# Sequence variants of a minibinder against a ChrR-like cupin protein

The target was a ChrR-like cupin domain-containing protein from Alphaproteobacteria.

Target sequence: MTTTLINRLAEGNRRQPTAAEAGWSAHPTFPGVEVKALVTGAATGGAFSTLMVRIAPGGAMLPHVHEGQVEQHFVVSGNGQANLAGQVVDYAPGALMVIPQATLHSLTAGQEGMVVMAVFSPAIN

Starting binder sequence: GKFIHKVTDLGDNKYFVDIKREDGSYMHFYVEVDKETKEIIVMTNVPPKIAEIVKRLVREVLSQ

Predicted starting complex, target first:
Amino acid sequence: MTTTLINRLAEGNRRQPTAAEAGWSAHPTFPGVEVKALVTGAATGGAFSTLMVRIAPGGAMLPHVHEGQVEQHFVVSGNGQANLAGQVVDYAPGALMVIPQATLHSLTAGQEGMVVMAVFSPAIN
Amino acid sequence: GKFIHKVTDLGDNKYFVDIKREDGSYMHFYVEVDKETKEIIVMTNVPPKIAEIVKRLVREVLSQ
């Protein structure tokens, strides 16, 4: 699956950065976590936004909530685990999970690291 | 109360606010400041009380 098709179809008449073109930025809070903004709310009228998240081997996104969004995860590569309100779920490529609004969650990458595409509705950014 | 928080400048009039809750977990917010009106817009769908706290934290950074 390529992010190029998704970005081009979602942009209407304006090209959005693809995963290959967008830069990775350090996550402001979690060491060893990088974020890439693929689709912002500006492109969707606020309906959703999409981030790519890359977690270094053994790294983690510590427990957190999104007060205003439902979140969807799609695991692109690597392996790890999610804790979703106390339930441990294995993440592997092709896994798809919904994080209900304001639900405490965390992610831990295995020894290969993990890349997760995260969609937020309404847009988080 | 006192909040452990951090405001990170993302560039392009955008900010990331994290607030550590008493149980040790985080809340994260994306914020945009309108270039013309200087309106602070929280890019999340959150209760007004939380949104006002987030706006205040960004406003403090902007006034420095």
């Amino acid at each position: 699956m390529t992010t190029t098709l998704i970005n081009r179809l979602a942009e209407g008449n304006r090209r959005q950065p693809t995963a290959a073109e967008a830069g990775w930025s350090a996550h402001p809070t979690f060491p060893g976590v990088e974020v890439k903004a693929l689709v912002t709310g500006a492109a969707t009228g606020g309906a959703f936004s999409t981030l790519m998240v890359r977690i270094a081997p053994g790294g983690a996104m510590l427990p957190h909530v999104h007060e205003g969004q439902v979140e969807q995860h799609f695991v692109v590569s690597g392996n790890g685990q999610a804790n979703l309100a106390g339930q441990v779920v294995d993440y592997a490529p092709g896994a798809l999970m919904v994080i209900p609004q304001a639900t405490l969650h965390s992610l831990t990458a295995g020894q290969e690291g993990m890349v997760v595409m995260a969609v937020f509705s309404p847009a988080i950014n | 109360g006192k909040f452990i928080h951090k405001v990170t400048d993302l560039g392009d009039n955008k900010y990331f606010v994290d607030i550590k809750r008493e149980d040790g977990s985080y809340m994260h917010f994306y914020v945009e400041v309108d270039k013309e009106t200087k309106e602070i817009i929280v890019m999340t769908n959150v209760p007004p009380k939380i949104a006002e706290i987030v706006k205040r934290l960004v406003r403090e950074v902007l006034s420095q």

None of these binders was made or assayed; all structures and binding effects are predictions.

## 1. Y26V

Predicted affinity fell with Y26V relative to the starting binder, the initial reference. On the binder's third strand, Y26 had rested against target T29, F30 and L62 while its backbone hydrogen-bonded to that of target P63 and V65. The variant could not be placed reliably on the target, perhaps because valine was too short to cover the same surface.

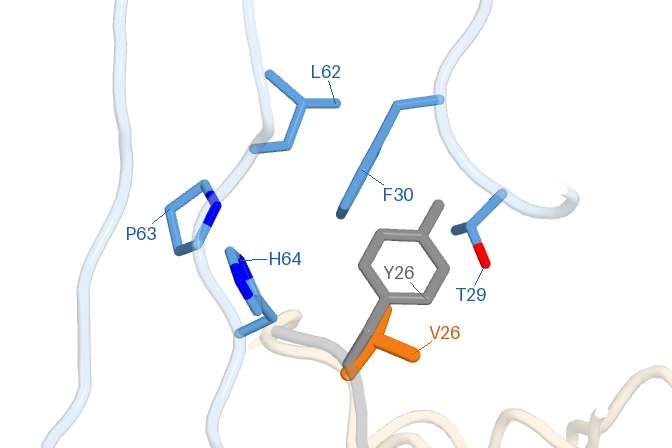
Y26V near target T29, F30 and L62, with the old side chain gray, the new one orange and target residues blue. These views use one predicted model apiece and draw its polar contacts as dashes; the description keeps to bonds found in a majority of the models.

## 2. Y30S

The calculation disfavored Y30S. Also on the third strand, binder Y30 had contacted target I124 and N125. Serine still touched I124 and hydrogen-bonded to its backbone, but no longer reached N125. Elsewhere, binder H28 gained contacts with target V65 and H66, while binder F16 lost target H27 and binder I50 lost target E67. The added interactions apparently did not make up for the missing ring.

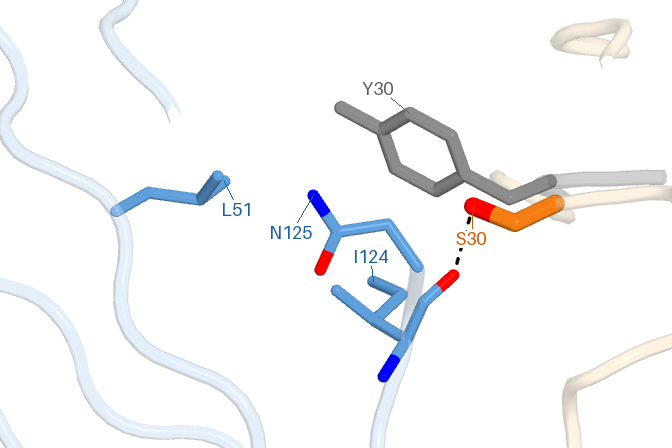
Y30S beside target L51, I124 and N125.

## 3. F16L and V46T

Together, F16L and V46T were expected to reduce affinity greatly. Binder F16, on the second strand, had lain against target H27 and P28, and the binder's loop residue V46 against target E67. No dependable binding mode emerged. Aromatic rings often stack well on proline, so leucine may have been a poor substitute, but the effects of the two mutations could not be separated.

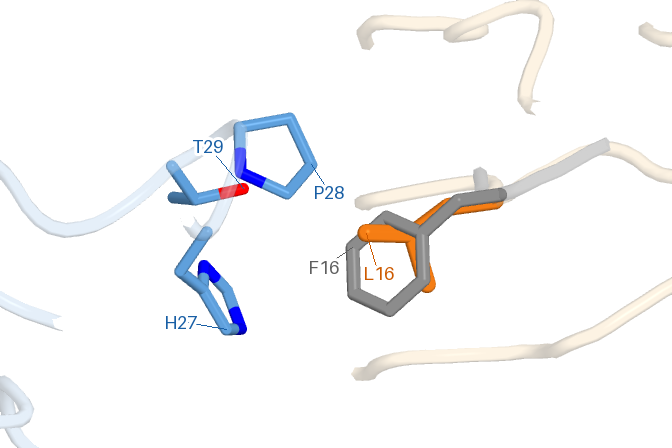
F16L beside target H27, P28 and T29.

## 4. D18S and S25K

The variant carrying D18S and S25K was strongly disfavored by the calculation. In the reference, second-strand D18 hydrogen-bonded to target T29, and third-strand S25 touched target P63. The variant's position on the target was uncertain. Serine may have fallen short of the threonine, or the long lysine may have crowded its neighbors.

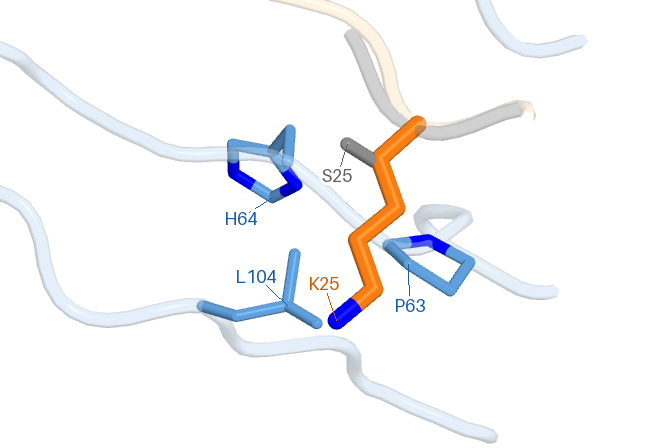
S25K overlaid on the reference pose, with target P63, H64 and L104.

## 5. N45K

With N45K, predicted affinity rose, and this variant became the reference. Binder N45, in a loop, had touched target G68 and P122. Lysine kept the P122 contact, and its backbone formed hydrogen bonds with target Q69 and the backbone of target A123. Next to it, binder T44 now lay against target I124 and hydrogen-bonded to its backbone. The gain therefore seemed to come from a better-seated loop more than from lysine's charge.

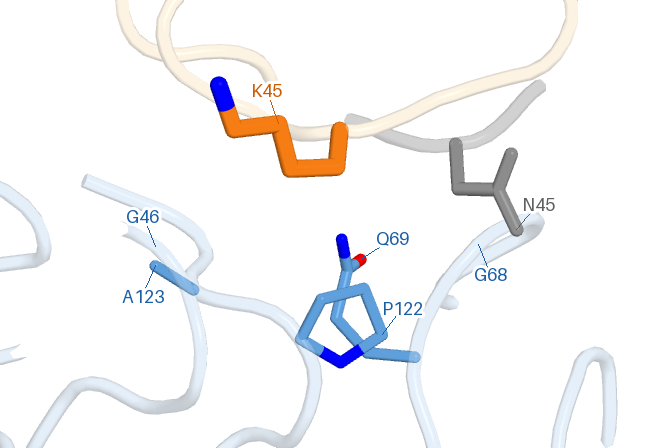
N45K among target G68, Q69, P122 and A123.

## 6. K6R

K6R left predicted affinity essentially unchanged and was not kept. On the binder's first strand, lysine and arginine each hydrogen-bonded to the backbone of target P28. Both are long, positively charged hydrogen-bond donors, which probably made them interchangeable here.

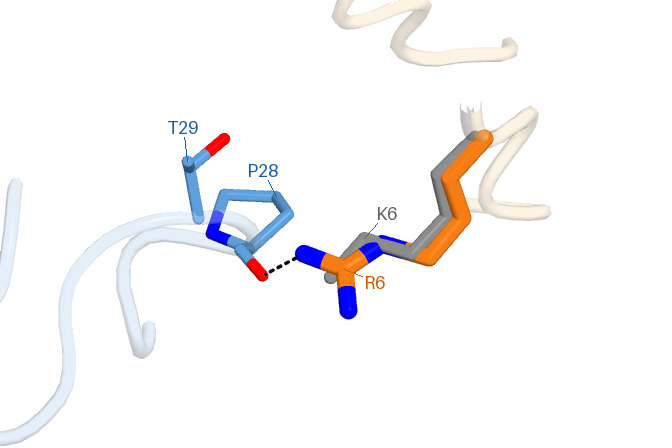
K6R next to target P28 and T29.

## 7. Y26L and M43Y

Combining Y26L with M43Y made predicted affinity fall steeply. Binder Y26 had covered target T29, F30 and L62, and binder M43, on the fourth strand, had touched target N125. The modelled complex was too uncertain to interpret. Leucine is hydrophobic but lacks a flat ring, a possible shortcoming it shared with valine in variant 1, although the bulky tyrosine at binder position 43 could also have contributed.

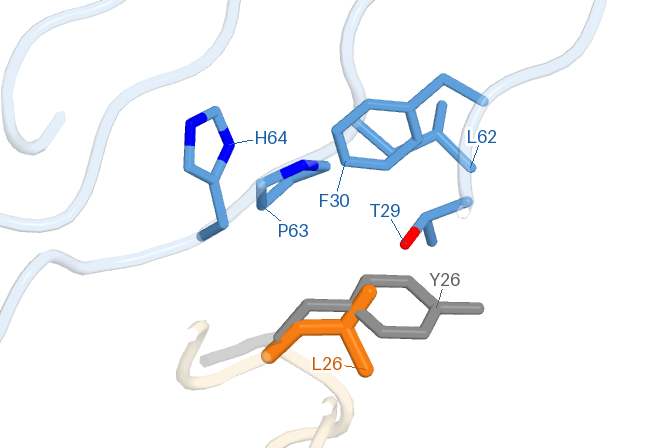
Y26L with target T29, F30, L62, P63 and H64.

## 8. K6V and Y30W

K6V with Y30W was expected to reduce affinity. Valine's side chain cannot donate a hydrogen bond, and binder position 6 lost its link to target P28. Tryptophan retained the contacts with target I124 and N125 and also reached target L51, while binder H28 picked up target H27. Either the lost hydrogen bond outweighed the added contacts or the larger ring fitted less well; the paired mutations left this open.

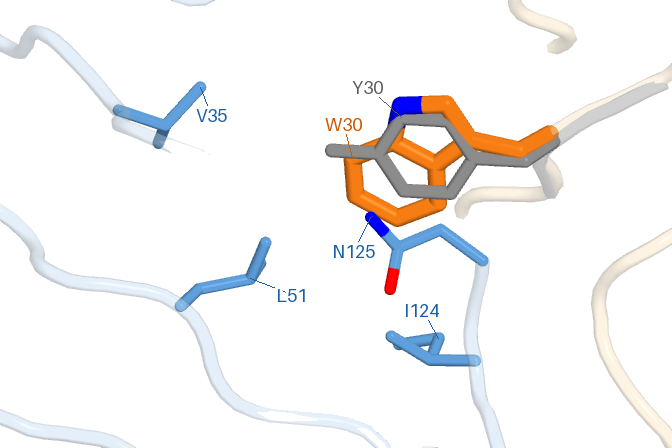
Y30W near target V35, L51, I124 and N125.

## 9. Y30I

On its own, Y30I was heavily disfavored by the calculation. The tyrosine had lain along target I124 and N125, whereas the isoleucine variant found no convincing placement. Taken with Y30S, this suggested that the site suited a flat aromatic side chain better than a small polar or branched aliphatic one.

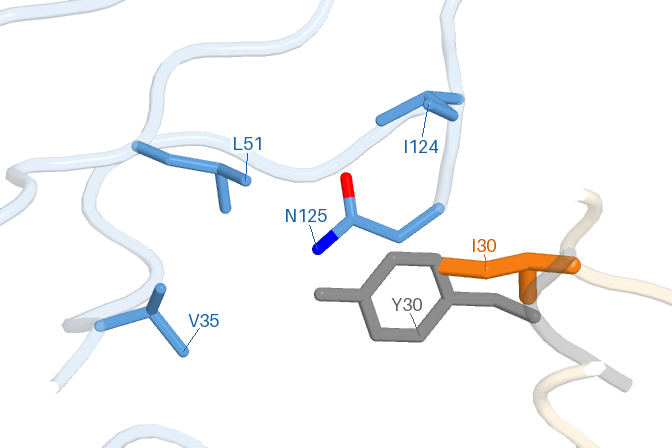
Y30I near target V35, L51, I124 and N125.

## 10. D18S and Y30I

Predicted affinity fell sharply when D18S accompanied Y30I. Binder S18 only grazed target T29, losing the hydrogen bond that aspartate had made, and binder I30 touched target N125 but not I124. Binder T44 also lost its hold on target I124. New contacts from the binder's third strand to target H64, V65 and E67 evidently did not compensate. Because Y30I alone was already very costly, the share due to D18S remained unknown.

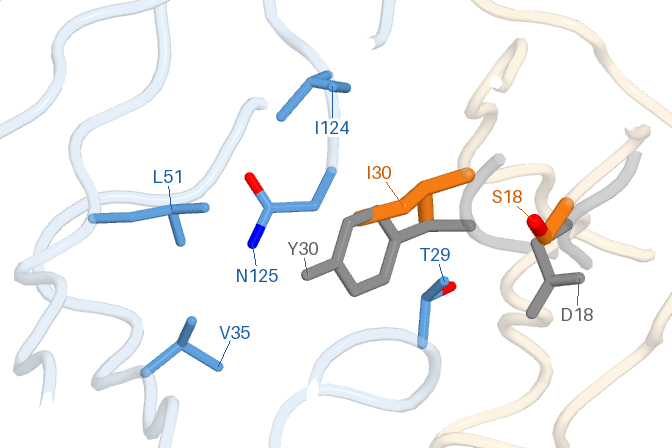
D18S and Y30I with target T29, L51, I124 and N125.

## 11. T44I

The mutation T44I was expected to reduce affinity substantially. In the binder's loop, T44 had nestled against target I124 and hydrogen-bonded to its backbone through both main chain and side chain. The variant gave no trustworthy complex. Isoleucine keeps threonine's branching but is larger and has no hydroxyl, so a lost hydrogen bond or added bulk were plausible causes.

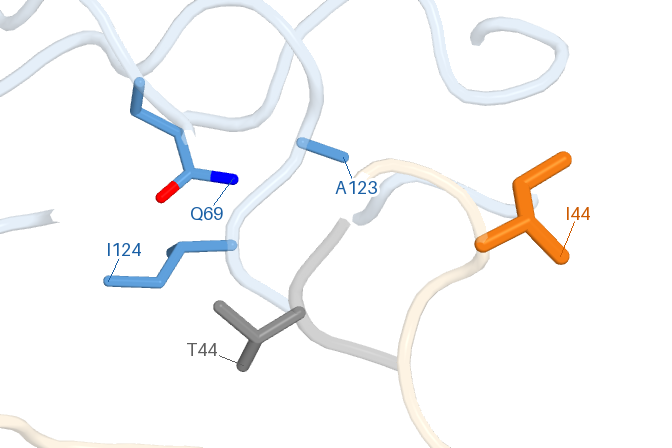
T44I overlaid on the reference pose, with target Q69, A123 and I124.

## 12. Y26F and I53E

The calculation was about indifferent to Y26F with I53E, and the reference stayed. Phenylalanine reproduced tyrosine's contacts with target T29, F30 and L62, along with the backbone pairing to target P63 and V65. Binder position 53, in the helix, made no lasting target contact as either residue. Unless the mutations offset each other, the ring at binder position 26 mattered and its hydroxyl was dispensable.

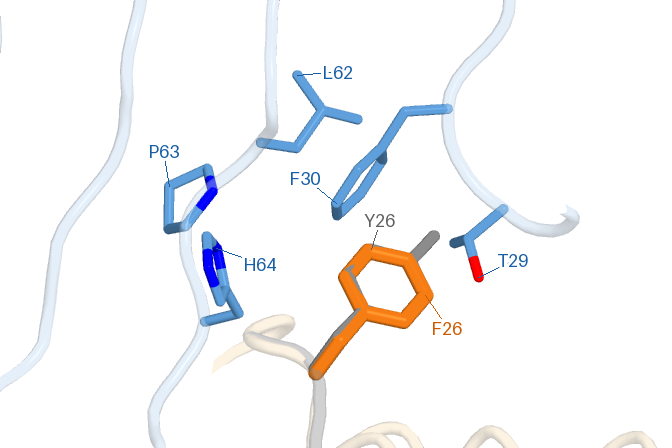
Y26F with target T29, F30, L62, P63 and H64.

## 13. Y26A and H28M

A large fall in predicted affinity followed Y26A with H28M. On the third strand, binder H28 had hydrogen-bonded to target T29 and, like binder Y26, leaned on target F30. With both rings gone, no reliable binding mode remained. Earlier variants made the alanine a likely cause, so little could be concluded about methionine at binder position 28.

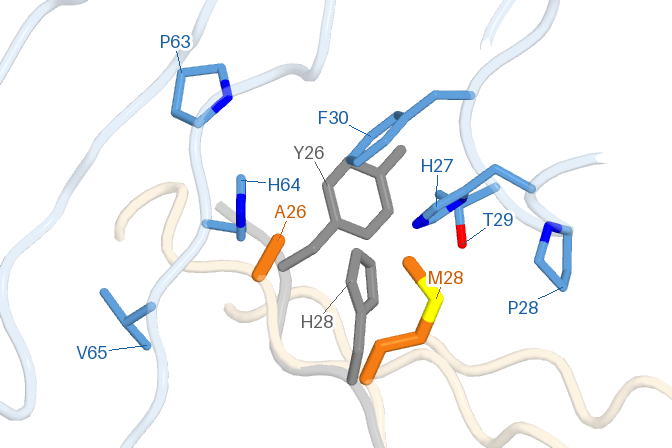
Y26A and H28M overlaid on the reference pose, with target T29, F30, P63, H64 and V65.

## 14. V42S and V61Y

V42S with V61Y was favored by the calculation, and both mutations entered the reference. Neither binder position 42, on the fourth strand, nor 61, in the helix, touched the target consistently before or after. Binder P47 gained a contact with target E67 as binder M27 lost one. Binder M43 also left target N125, and binder T44 lost its main-chain pairing with target I124. These shifts did not explain the gain.

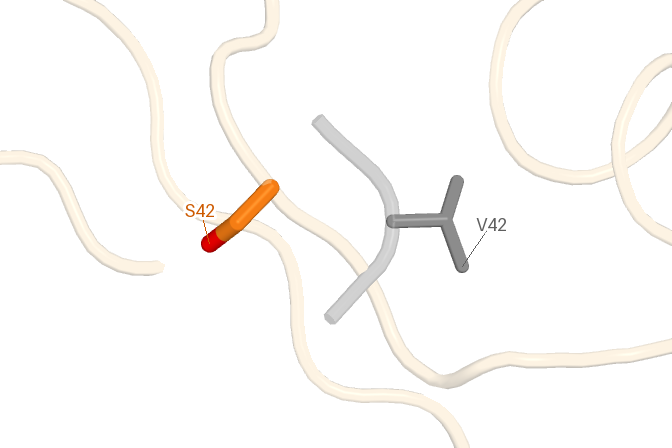
V42S with the old binder laid onto the new pose and no target residue close enough to draw.

## 15. S25T

Predicted affinity held roughly steady with S25T, which was not adopted. On the binder's third strand, serine had touched target P63, while threonine met target H64, V65 and L104. Binder Y26 also reached target H64, and binder R21 traded its contact with target V65 for a salt bridge to target E67. A richer set of contacts thus did not guarantee stronger predicted binding.

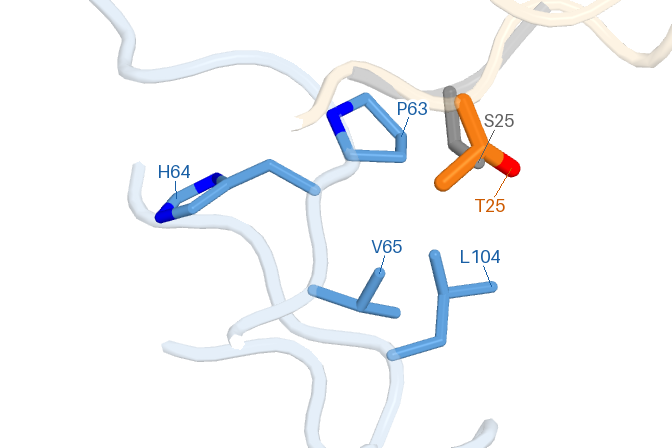
S25T among target P63, H64, V65 and L104.

## 16. H28L and I50T

The pair H28L and I50T was expected to enhance affinity greatly, and the variant became the reference. Leucine gave up histidine's hydrogen bond to target T29 but fitted against target T29, F30 and H64. In the binder's helix, threonine kept isoleucine's contact with target E67 and added a hydrogen bond to it, while binder M27 regained contact with that glutamate. A nonpolar side chain among rings and a hydroxyl beside a carboxylate both made chemical sense, but neither mutation was tried alone, so the credit belonged to the pair.

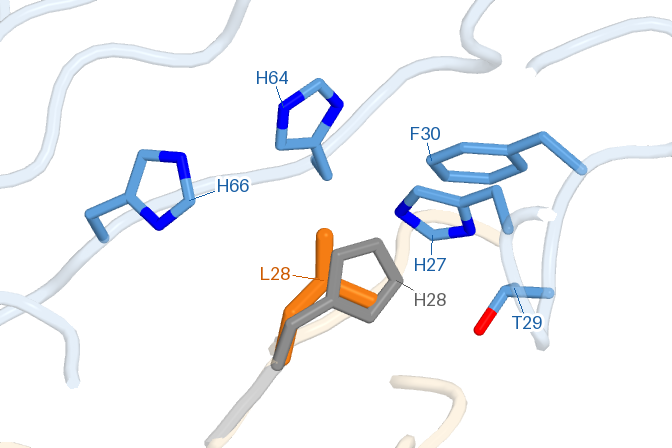
H28L among target H27, T29, F30, H64 and H66.

## 17. K45S

K45S made little difference to predicted affinity, so lysine stayed. Serine lost the contact with target P122 but preserved the hydrogen bond from the binder's backbone to target Q69. This supported the inference that the loop's backbone placement counted for more than a long, charged side chain.

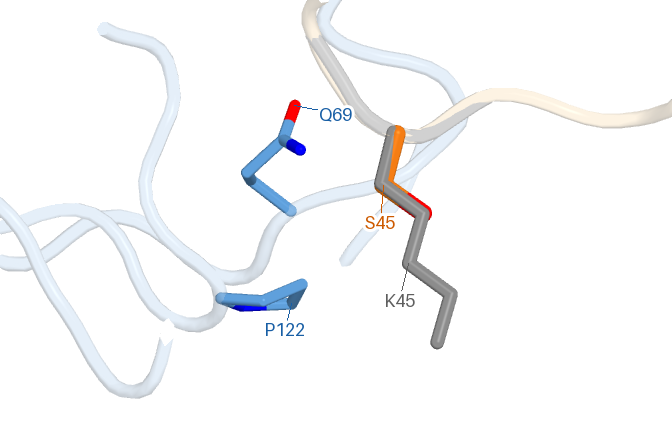
K45S beside target Q69 and P122.

## 18. Y26Q and T44M

The calculation strongly disfavored Y26Q with T44M. Glutamine replaced the ring that had covered target T29, F30 and L62, and methionine removed the hydroxyl that had bonded to the backbone of target I124. The variant could not be positioned with any certainty. Either loss might have sufficed, given variants 1 and 11.

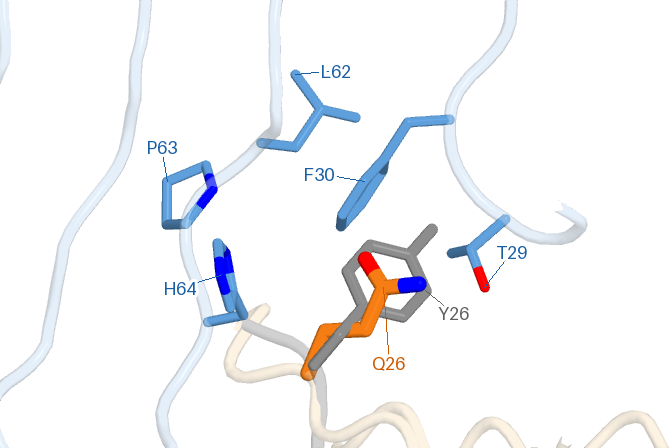
Y26Q overlaid on the reference pose, with target T29, F30, L62, P63 and H64.

## The final design and what the target wants

Variant 16 was the best overall. It carried H28L, V42S, N45K, I50T and V61Y, and its predicted affinity was far above that of the starting binder, with a confidently modelled interface.

Final binder sequence: GKFIHKVTDLGDNKYFVDIKREDGSYMLFYVEVDKETKEIISMTKVPPKTAEIVKRLVREYLSQ

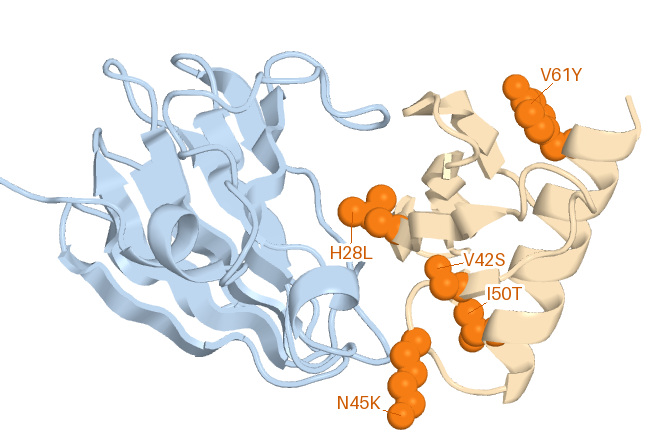
The final complex, with the target pale blue, the binder pale orange and side chains that differ from the start as orange spheres.

The predictions favored a binder that laid its third strand along the target's loops, pairing backbones with target P63 and V65. On that strand, they preferred tyrosine or phenylalanine at position 26, against target T29, F30 and L62, and tyrosine at position 30, against target I124 and N125. Leucine at binder position 28, beside target F30 and H64, was strongly favored in combination with threonine at binder position 50, bonded to target E67.

In the binder's loop, the calculation favored threonine at 44 for target I124, and lysine or serine at 45 with the backbone bonded to target Q69. Binder S42 and Y61 helped as a pair, for unclear reasons. Around target H27, P28 and T29, the predictions supported keeping binder F16, D18 and a lysine or arginine at 6, although the evidence against their removal came only from paired mutations.

The changes to avoid, according to the predictions, were chiefly nonaromatic residues at binder positions 26 and 30 and larger nonpolar residues in place of binder T44.